The target is a helix-turn-helix transcriptional regulator from Gammaproteobacteria.

Target sequence: MTDGQSLLVYAPTFCPRDHWQRVLPGVRLFETSQHLPPPSDGHVLWLCSDLSDWQDVSQSWSRSGSRVVVLTREPQSGEMNLALASGARAYVPALANKEVFQQVGESVNSGGLWFPEDMLGNLLKMVSHALDKGTRRRVEVDLSMLTAREKEVALHASKGSTNRQIADALGITERTVKEHMGSVFRKLGVRDRMQLMLLVTGQRGAGEGNDVYQAQ

Starting nanobody, numbered sequentially along the chain: EVQLVESGGGVVQPGGSLRLSCAASGFTFSLYDMHWVRQAPGKGPEWVSSIFQLVDVELYADSVKGRFTISRDNSKNTLYLQMNSLRPEDTALYYCARTPHPSPDPDEILRNIDYSSQGTLVTVSS

Predicted complex (target, then binder):
Amino acid sequence: MTDGQSLLVYAPTFCPRDHWQRVLPGVRLFETSQHLPPPSDGHVLWLCSDLSDWQDVSQSWSRSGSRVVVLTREPQSGEMNLALASGARAYVPALANKEVFQQVGESVNSGGLWFPEDMLGNLLKMVSHALDKGTRRRVEVDLSMLTAREKEVALHASKGSTNRQIADALGITERTVKEHMGSVFRKLGVRDRMQLMLLVTGQRGAGEGNDVYQAQ
Amino acid sequence: EVQLVESGGGVVQPGGSLRLSCAASGFTFSLYDMHWVRQAPGKGPEWVSSIFQLVDVELYADSVKGRFTISRDNSKNTLYLQMNSLRPEDTALYYCARTPHPSPDPDEILRNIDYSSQGTLVTVSS
């Protein structure tokens, strides 16, 4: 696990600092978003949802290429949806054990996602129902624009596979997976992996959503 | 402080049109699903329309499909409802609301509203 620097920002109302120093050795702790360094694609930001501006911070840092993990005192579906919508790659109990923090870190650094399976599954079902019942403003992004290899990469990514897992499954390098992912994003007009997952789920129906993450 | 402030209500003849606006502040508007809800005199709240942020989809109650159009402009933090071919039964207090996650079920949407506006009156009468 040799990845970007871990930064953790928390609110004064909930600050189990000893826990986080133990589960994330070397983490830099911040009591306010105002003291965070400029976002960078080399960072993993562990962001407590107790922080009053956590939604804006998550959105800003995700748009700048940082990997955001939202830490929560008590998982709730509405809060998870806001974390996901803001670009966070993970939604994790703040007092989870070291093994969970390690697995989450590895997953997001490898291009994966980490969300509670039951909550994400329910969200994907709601999205599928909305697509069935709703009036689509614009749409018609189909997978036929992709090469065969890009399609394979996109389908694995849409199920929550990390870049390493995709590389292993397809017999290619992680660098090649990243290049294919970039092309997939461009051809399909999606901004990131989460948008890709939502697009593919909407075309395939309810049965595909249950394999998108590893629950703790 | 979360604020939702609507405008555009008024009195209109049957067959007429109105456009409602809902200006949002105090929260990250682009992250929330947004809804229009109405309450006719003597009745409970009735879900009218929803626009989702995770997918490009709008939902409408059967009673307004084809006549009403919901839209949003995230750069202006504003939600809209274009109401055409208005009928006397559309007379109601209209308000906008947000939810933190999608649901296509109207009863669940109403239960999950965590903040709503005060409402603007729309009266459709001859």

All structures and binding effects described here are computed predictions, not experimental findings.

With P104T applied to the starting binder, binding is predicted to improve. Pro104 touches only the target's His129, whereas threonine also reaches Met126 and Ala130 on the same helix, and this broader fit probably helps. Elsewhere, the binder's His101 trades contact with target Asn81 for a hydrogen bond to Ser77. This design becomes the parent, on which further edits are made.

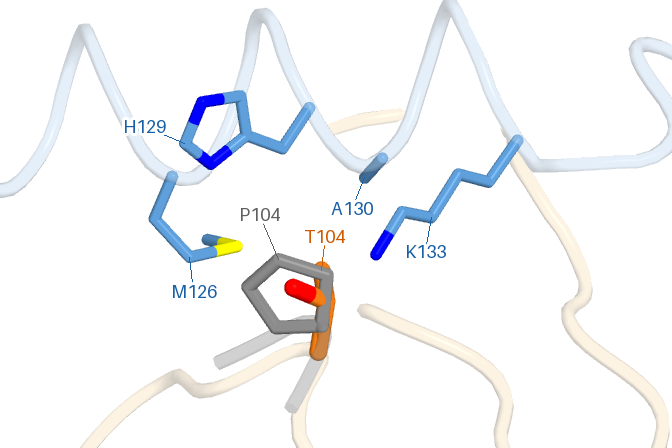
P104T, with the old side chain gray, the new one orange, and target Met126, His129, Ala130 and Lys133 blue. In every panel, a dashed line is a polar contact in that particular model; the discussion ignores those that don't recur across predictions.

For the D56E variant, the computed verdict is an equivalent binder. Asp56 lies against the target's Arg137 and Arg138, while the longer glutamate forms a salt bridge with Arg138 and a backbone hydrogen bond with Arg137. Such pairing on a loop may gain little in competition with water. The parent is retained.

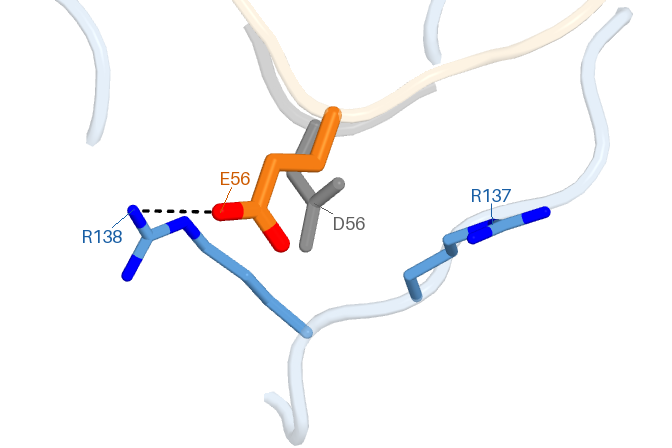
D56E beside target Arg137 and Arg138.

Relative to the parent, L54I/E58S is expected to bind about equally well. Ile54 keeps the target's Leu123 and Leu198 but loses Ala85. Ser58 gives up contact with target Arg137 while preserving the backbone hydrogen bond to Thr135. The surviving contacts appear sufficient, but neither edit is carried forward.

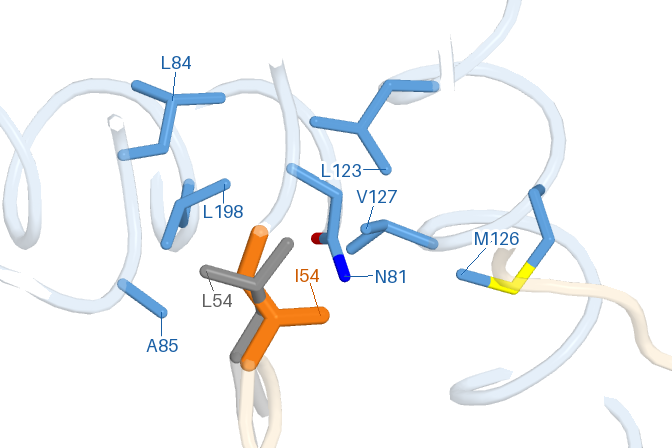
L54I among target residues including Ala85, Leu123 and Leu198.

For T104L, the predicted outcome is a large loss of affinity. Threonine fits against the target's Met126, His129 and Ala130, but the leucine design cannot be placed reliably on the target. The larger side chain may simply lack room beside this helix. Thr104 stays.

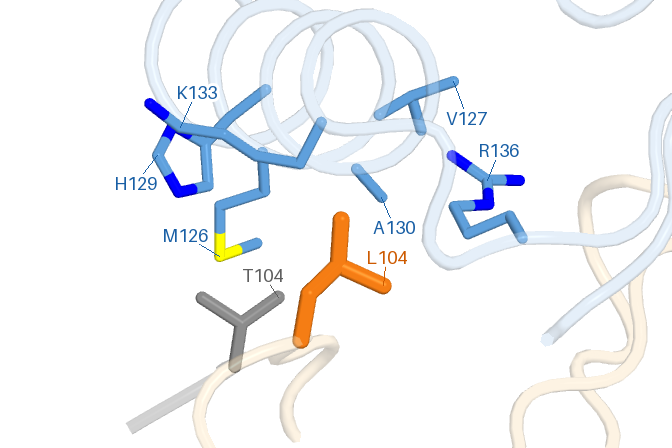
T104L near target Met126, His129, Ala130 and Lys133.

With L31I, modelled binding is enhanced. Isoleucine keeps leucine's contacts with the target's Gln55, Ala85 and Ser86 and adds Leu82, so branching nearer the backbone seems to suit this helical surface. The binder's Ile51, Phe52 and Val55 also gain contacts with target Arg137. This design is the new parent.

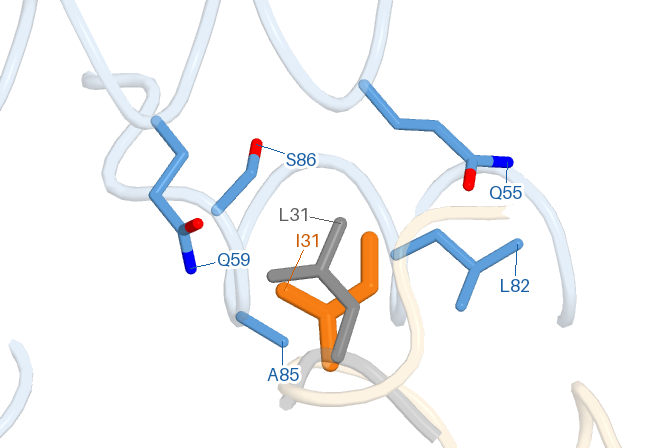
L31I with target Gln55, Gln59, Leu82, Ala85 and Ser86.

The Y32K variant is predicted to be a severely impaired binder. Tyr32 hydrogen-bonds to the target's Gln55 and rests against both Gln55 and Leu82. With lysine, no dependable binding arrangement emerges, plausibly because a flexible, charged chain cannot replace a rigid ring with a polar tip. The edit is dropped.

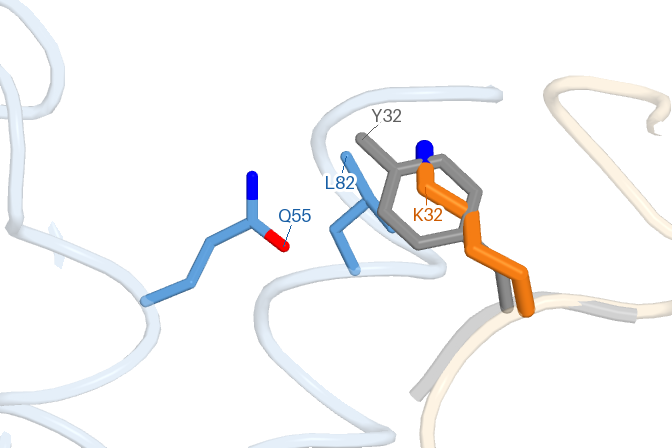
Y32K beside target Gln55 and Leu82.

Compared with the parent, S103L makes a poorer binder in the model. Serine and leucine alike only graze the target's Met126, so the added nonpolar bulk finds little to cover. The binder's Phe52 gains target Ala130, but the recently acquired Arg137 contacts disappear. Ser103 is kept.

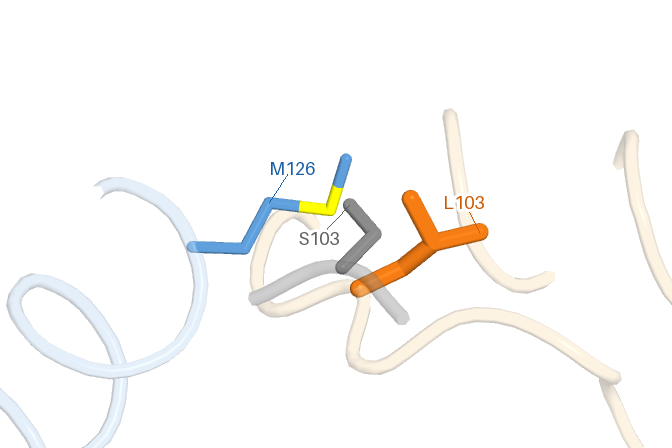
S103L near target Met126.

For P100A, the prediction is a gain of affinity. Alanine, like proline, sits against the target's Gly78 and Leu82 and makes a backbone hydrogen bond to Asn81. The contacts do not explain the gain, though release from proline's ring may ease the loop. Binder residues 51, 52 and 55 lose their Arg137 contacts here too, suggesting that these are dispensable. Ala100 enters the parent.

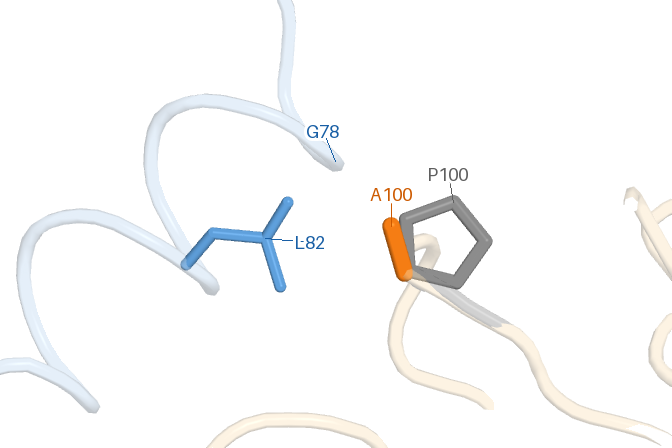
P100A beside target Gly78 and Leu82.

With S103R in place, binding is expected to weaken. Arginine merely brushes the target's Met126, as serine does. Nearby, the binder's His101 loses its hydrogen bond to target Ser77, and its Pro102 loses target Asn81 and Met126. Despite some new contacts elsewhere, a large residue here may unsettle the loop, and the parent keeps serine.

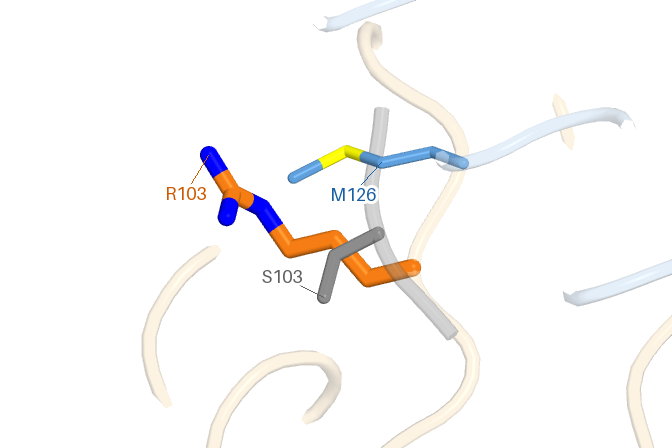
S103R near target Met126.

The computed verdict on P102L is an equivalent binder. Leucine retains proline's contacts with the target's Leu123 and Met126 but loses Asn81, and the binder's Thr104 slips away from target Met126. The extra bulk reaches no new partner, which may be why it brings no benefit. The parent is unchanged.

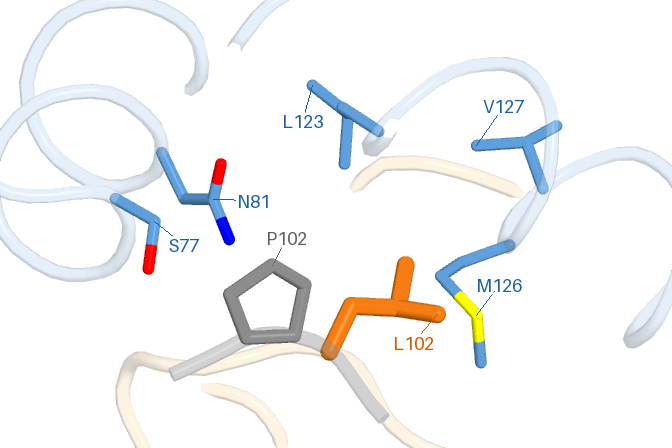
P102L among target residues including Asn81, Leu123 and Met126.

Relative to the parent, A100V is predicted to bind less well. Valine preserves the contacts with target Gly78 and Leu82 and the backbone hydrogen bond to Asn81, so these offer no explanation. Since alanine outranks both proline and valine, the space against this helix may be tight. Ala100 remains.

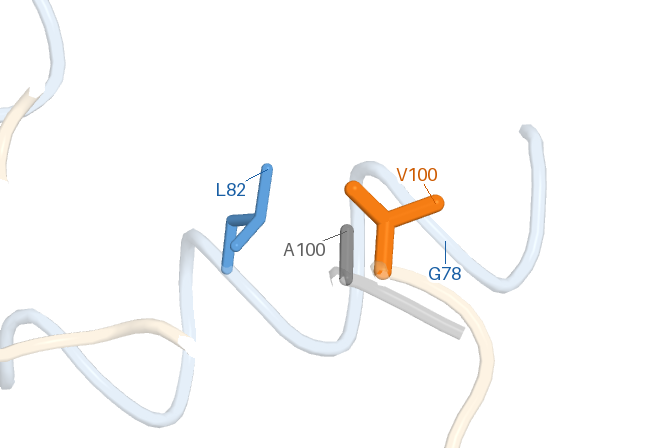
A100V beside target Gly78 and Leu82.

For T104V, the predicted outcome is essentially no change in affinity. Valine, close to threonine in shape, keeps the target's Met126 and Ala130 but lacks the hydrogen bond that Thr104 makes to target His129 in this parent. Compact size therefore seems to matter more than the hydroxyl. The edit is not adopted.

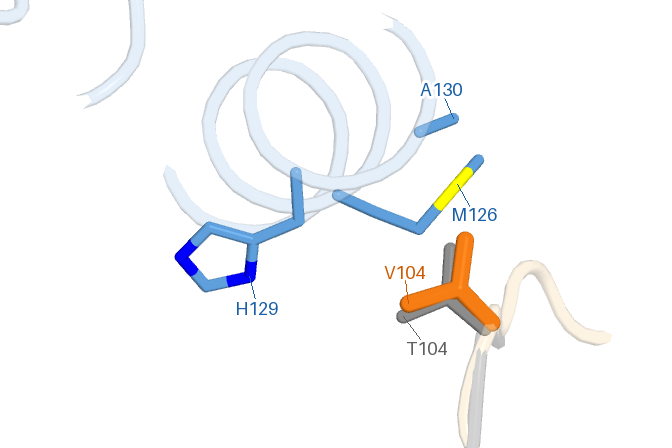
T104V with target Met126, His129 and Ala130.

With Y32F applied, modelled binding is greatly reduced. The ring still lies against the target's Gln55 and Leu82, but the hydrogen bond to Gln55 is gone. Because the edit removes only a hydroxyl, it points to that bond as an important anchor. Tyr32 is retained.

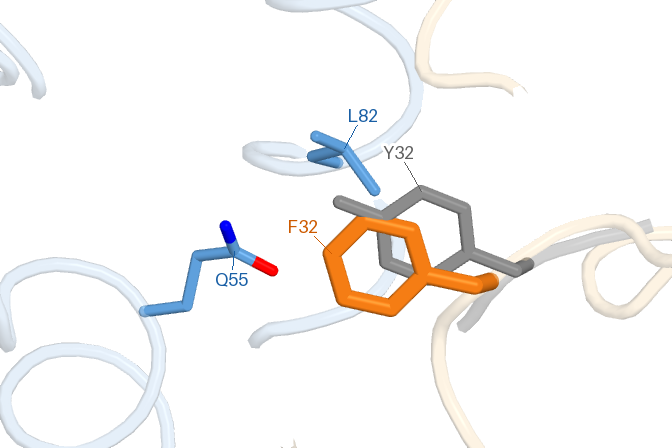
Y32F beside target Gln55 and Leu82.

The I31T variant comes out as a much weaker binder in the prediction. Ile31 spans the target's Gln55, Leu82, Ala85 and Ser86, whereas the threonine design has no trustworthy placement. Threonine is also branched near the backbone, so isoleucine's greater size and nonpolar character are probably needed. The parent keeps Ile31.

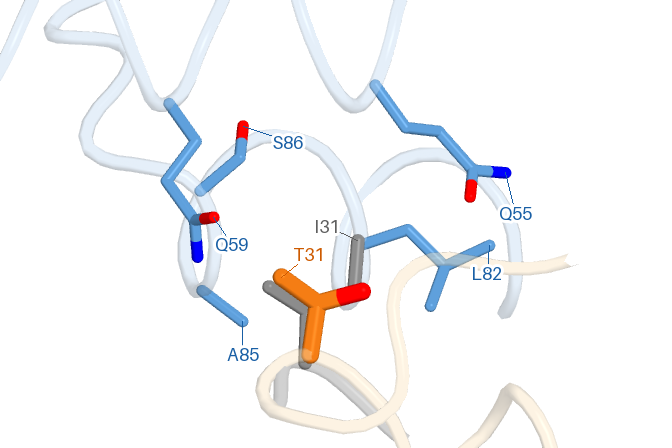
I31T, laid onto the parent's pose, with target Gln55, Leu82, Ala85 and Ser86.

Against the parent, V57L is expected to make a far poorer binder. Val57 nestles against the target's Ala130, Leu131 and Gly134, where a helix gives way to a loop. Leucine instead meets His129, Ala130 and Lys133, and the whole binder shifts, breaking the backbone hydrogen bond between its Glu58 and target Thr135. The longer side chain apparently cannot fit valine's niche, and it is discarded.

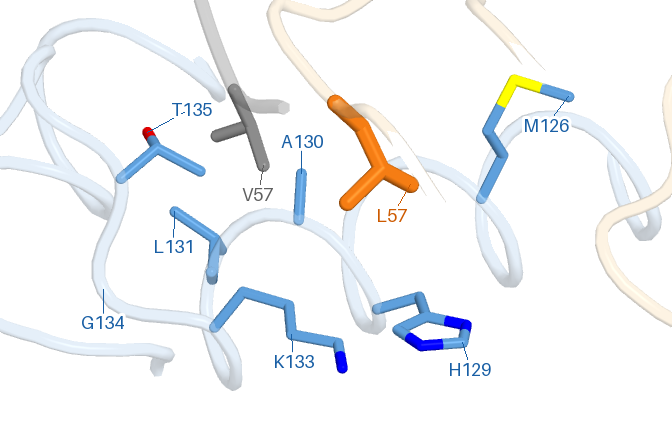
V57L among target residues including His129, Ala130, Leu131, Lys133 and Gly134.

For P102F/T104P, the computed outcome is a gain of affinity. Phe102 loses the target's Asn81 but adds Val127 and Ala130 to Leu123 and Met126, covering a nonpolar helix face. The restored Pro104 touches target Met126, His129 and Ala130 without threonine's hydrogen bond. The broad aromatic ring may reach surface that leucine misses, although neither edit can be credited alone. Both pass into the parent.

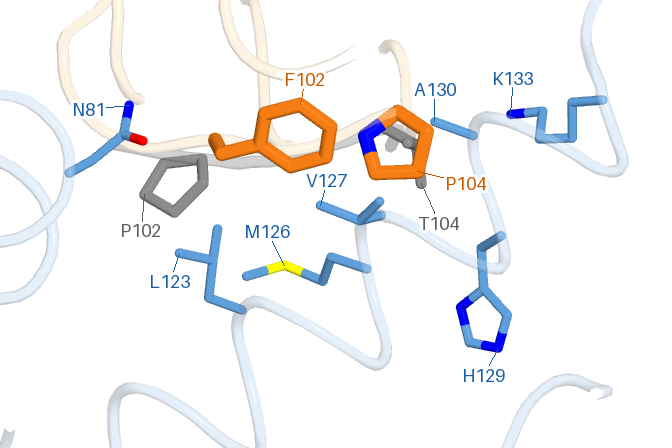
P102F/T104P with target Leu123, Met126, Val127, His129 and Ala130.

With S30L, predicted binding falls sharply. Ser30 hydrogen-bonds to the target's Gln59, while leucine can only lean against it, probably leaving a polar amide covered without a partner. Ser30 stays.

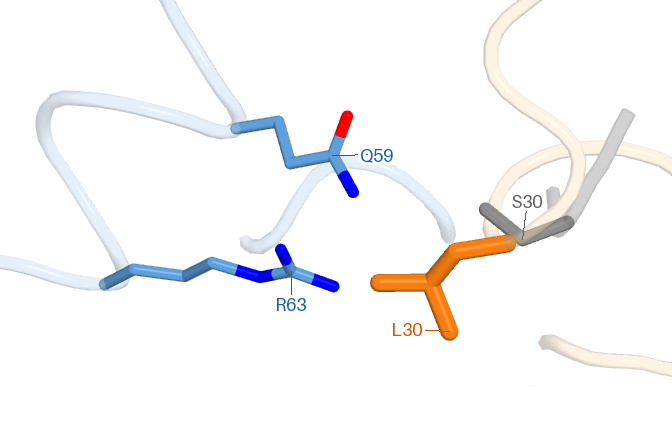
S30L beside target Gln59 and Arg63.

The best design overall is L31I/P100A/P102F, with position 104 back at its original proline. It is predicted to bind far better than the starting nanobody, and its interface is modelled with confidence.

Final sequence: EVQLVESGGGVVQPGGSLRLSCAASGFTFSIYDMHWVRQAPGKGPEWVSSIFQLVDVELYADSVKGRFTISRDNSKNTLYLQMNSLRPEDTALYYCARTAHFSPDPDEILRNIDYSSQGTLVTVSS

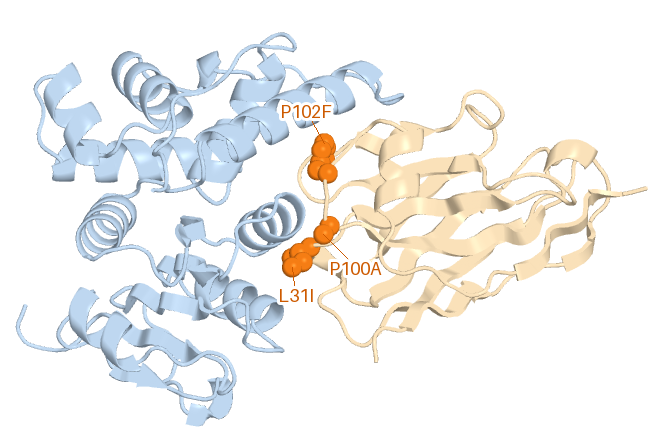
The final complex, with the target pale blue, the binder pale orange, and side chains that differ from the start as orange spheres.

The predictions favor a binder that combines precise polar anchors with closely fitted nonpolar side chains. The anchors are Ser30 and Tyr32, whose hydroxyls suit the target's Gln59 and Gln55. Between them, binder position 31 does best with isoleucine, which reaches target Leu82 as well as Ala85 and Ser86, and position 100 with a small alanine against target Gly78 and Leu82.

Along the target helix running through Leu123 and Ala130, the favored pairing is an aromatic Phe102 with a compact Pro104. The binder's Leu54 and Val55 add nonpolar contact, and a short Val57 fits at the helix end. The substitutions tried at binder positions 54, 56 and 58 are tolerated but bring no predicted advantage.

On the binder, the predictions argue against removing the hydrogen-bonding groups at 30 and 32, making 31 smaller and polar, or enlarging 57 or 104 to leucine. They also disfavor, less severely, valine at 100 and bulky replacements for Ser103, where the target offers almost nothing to touch.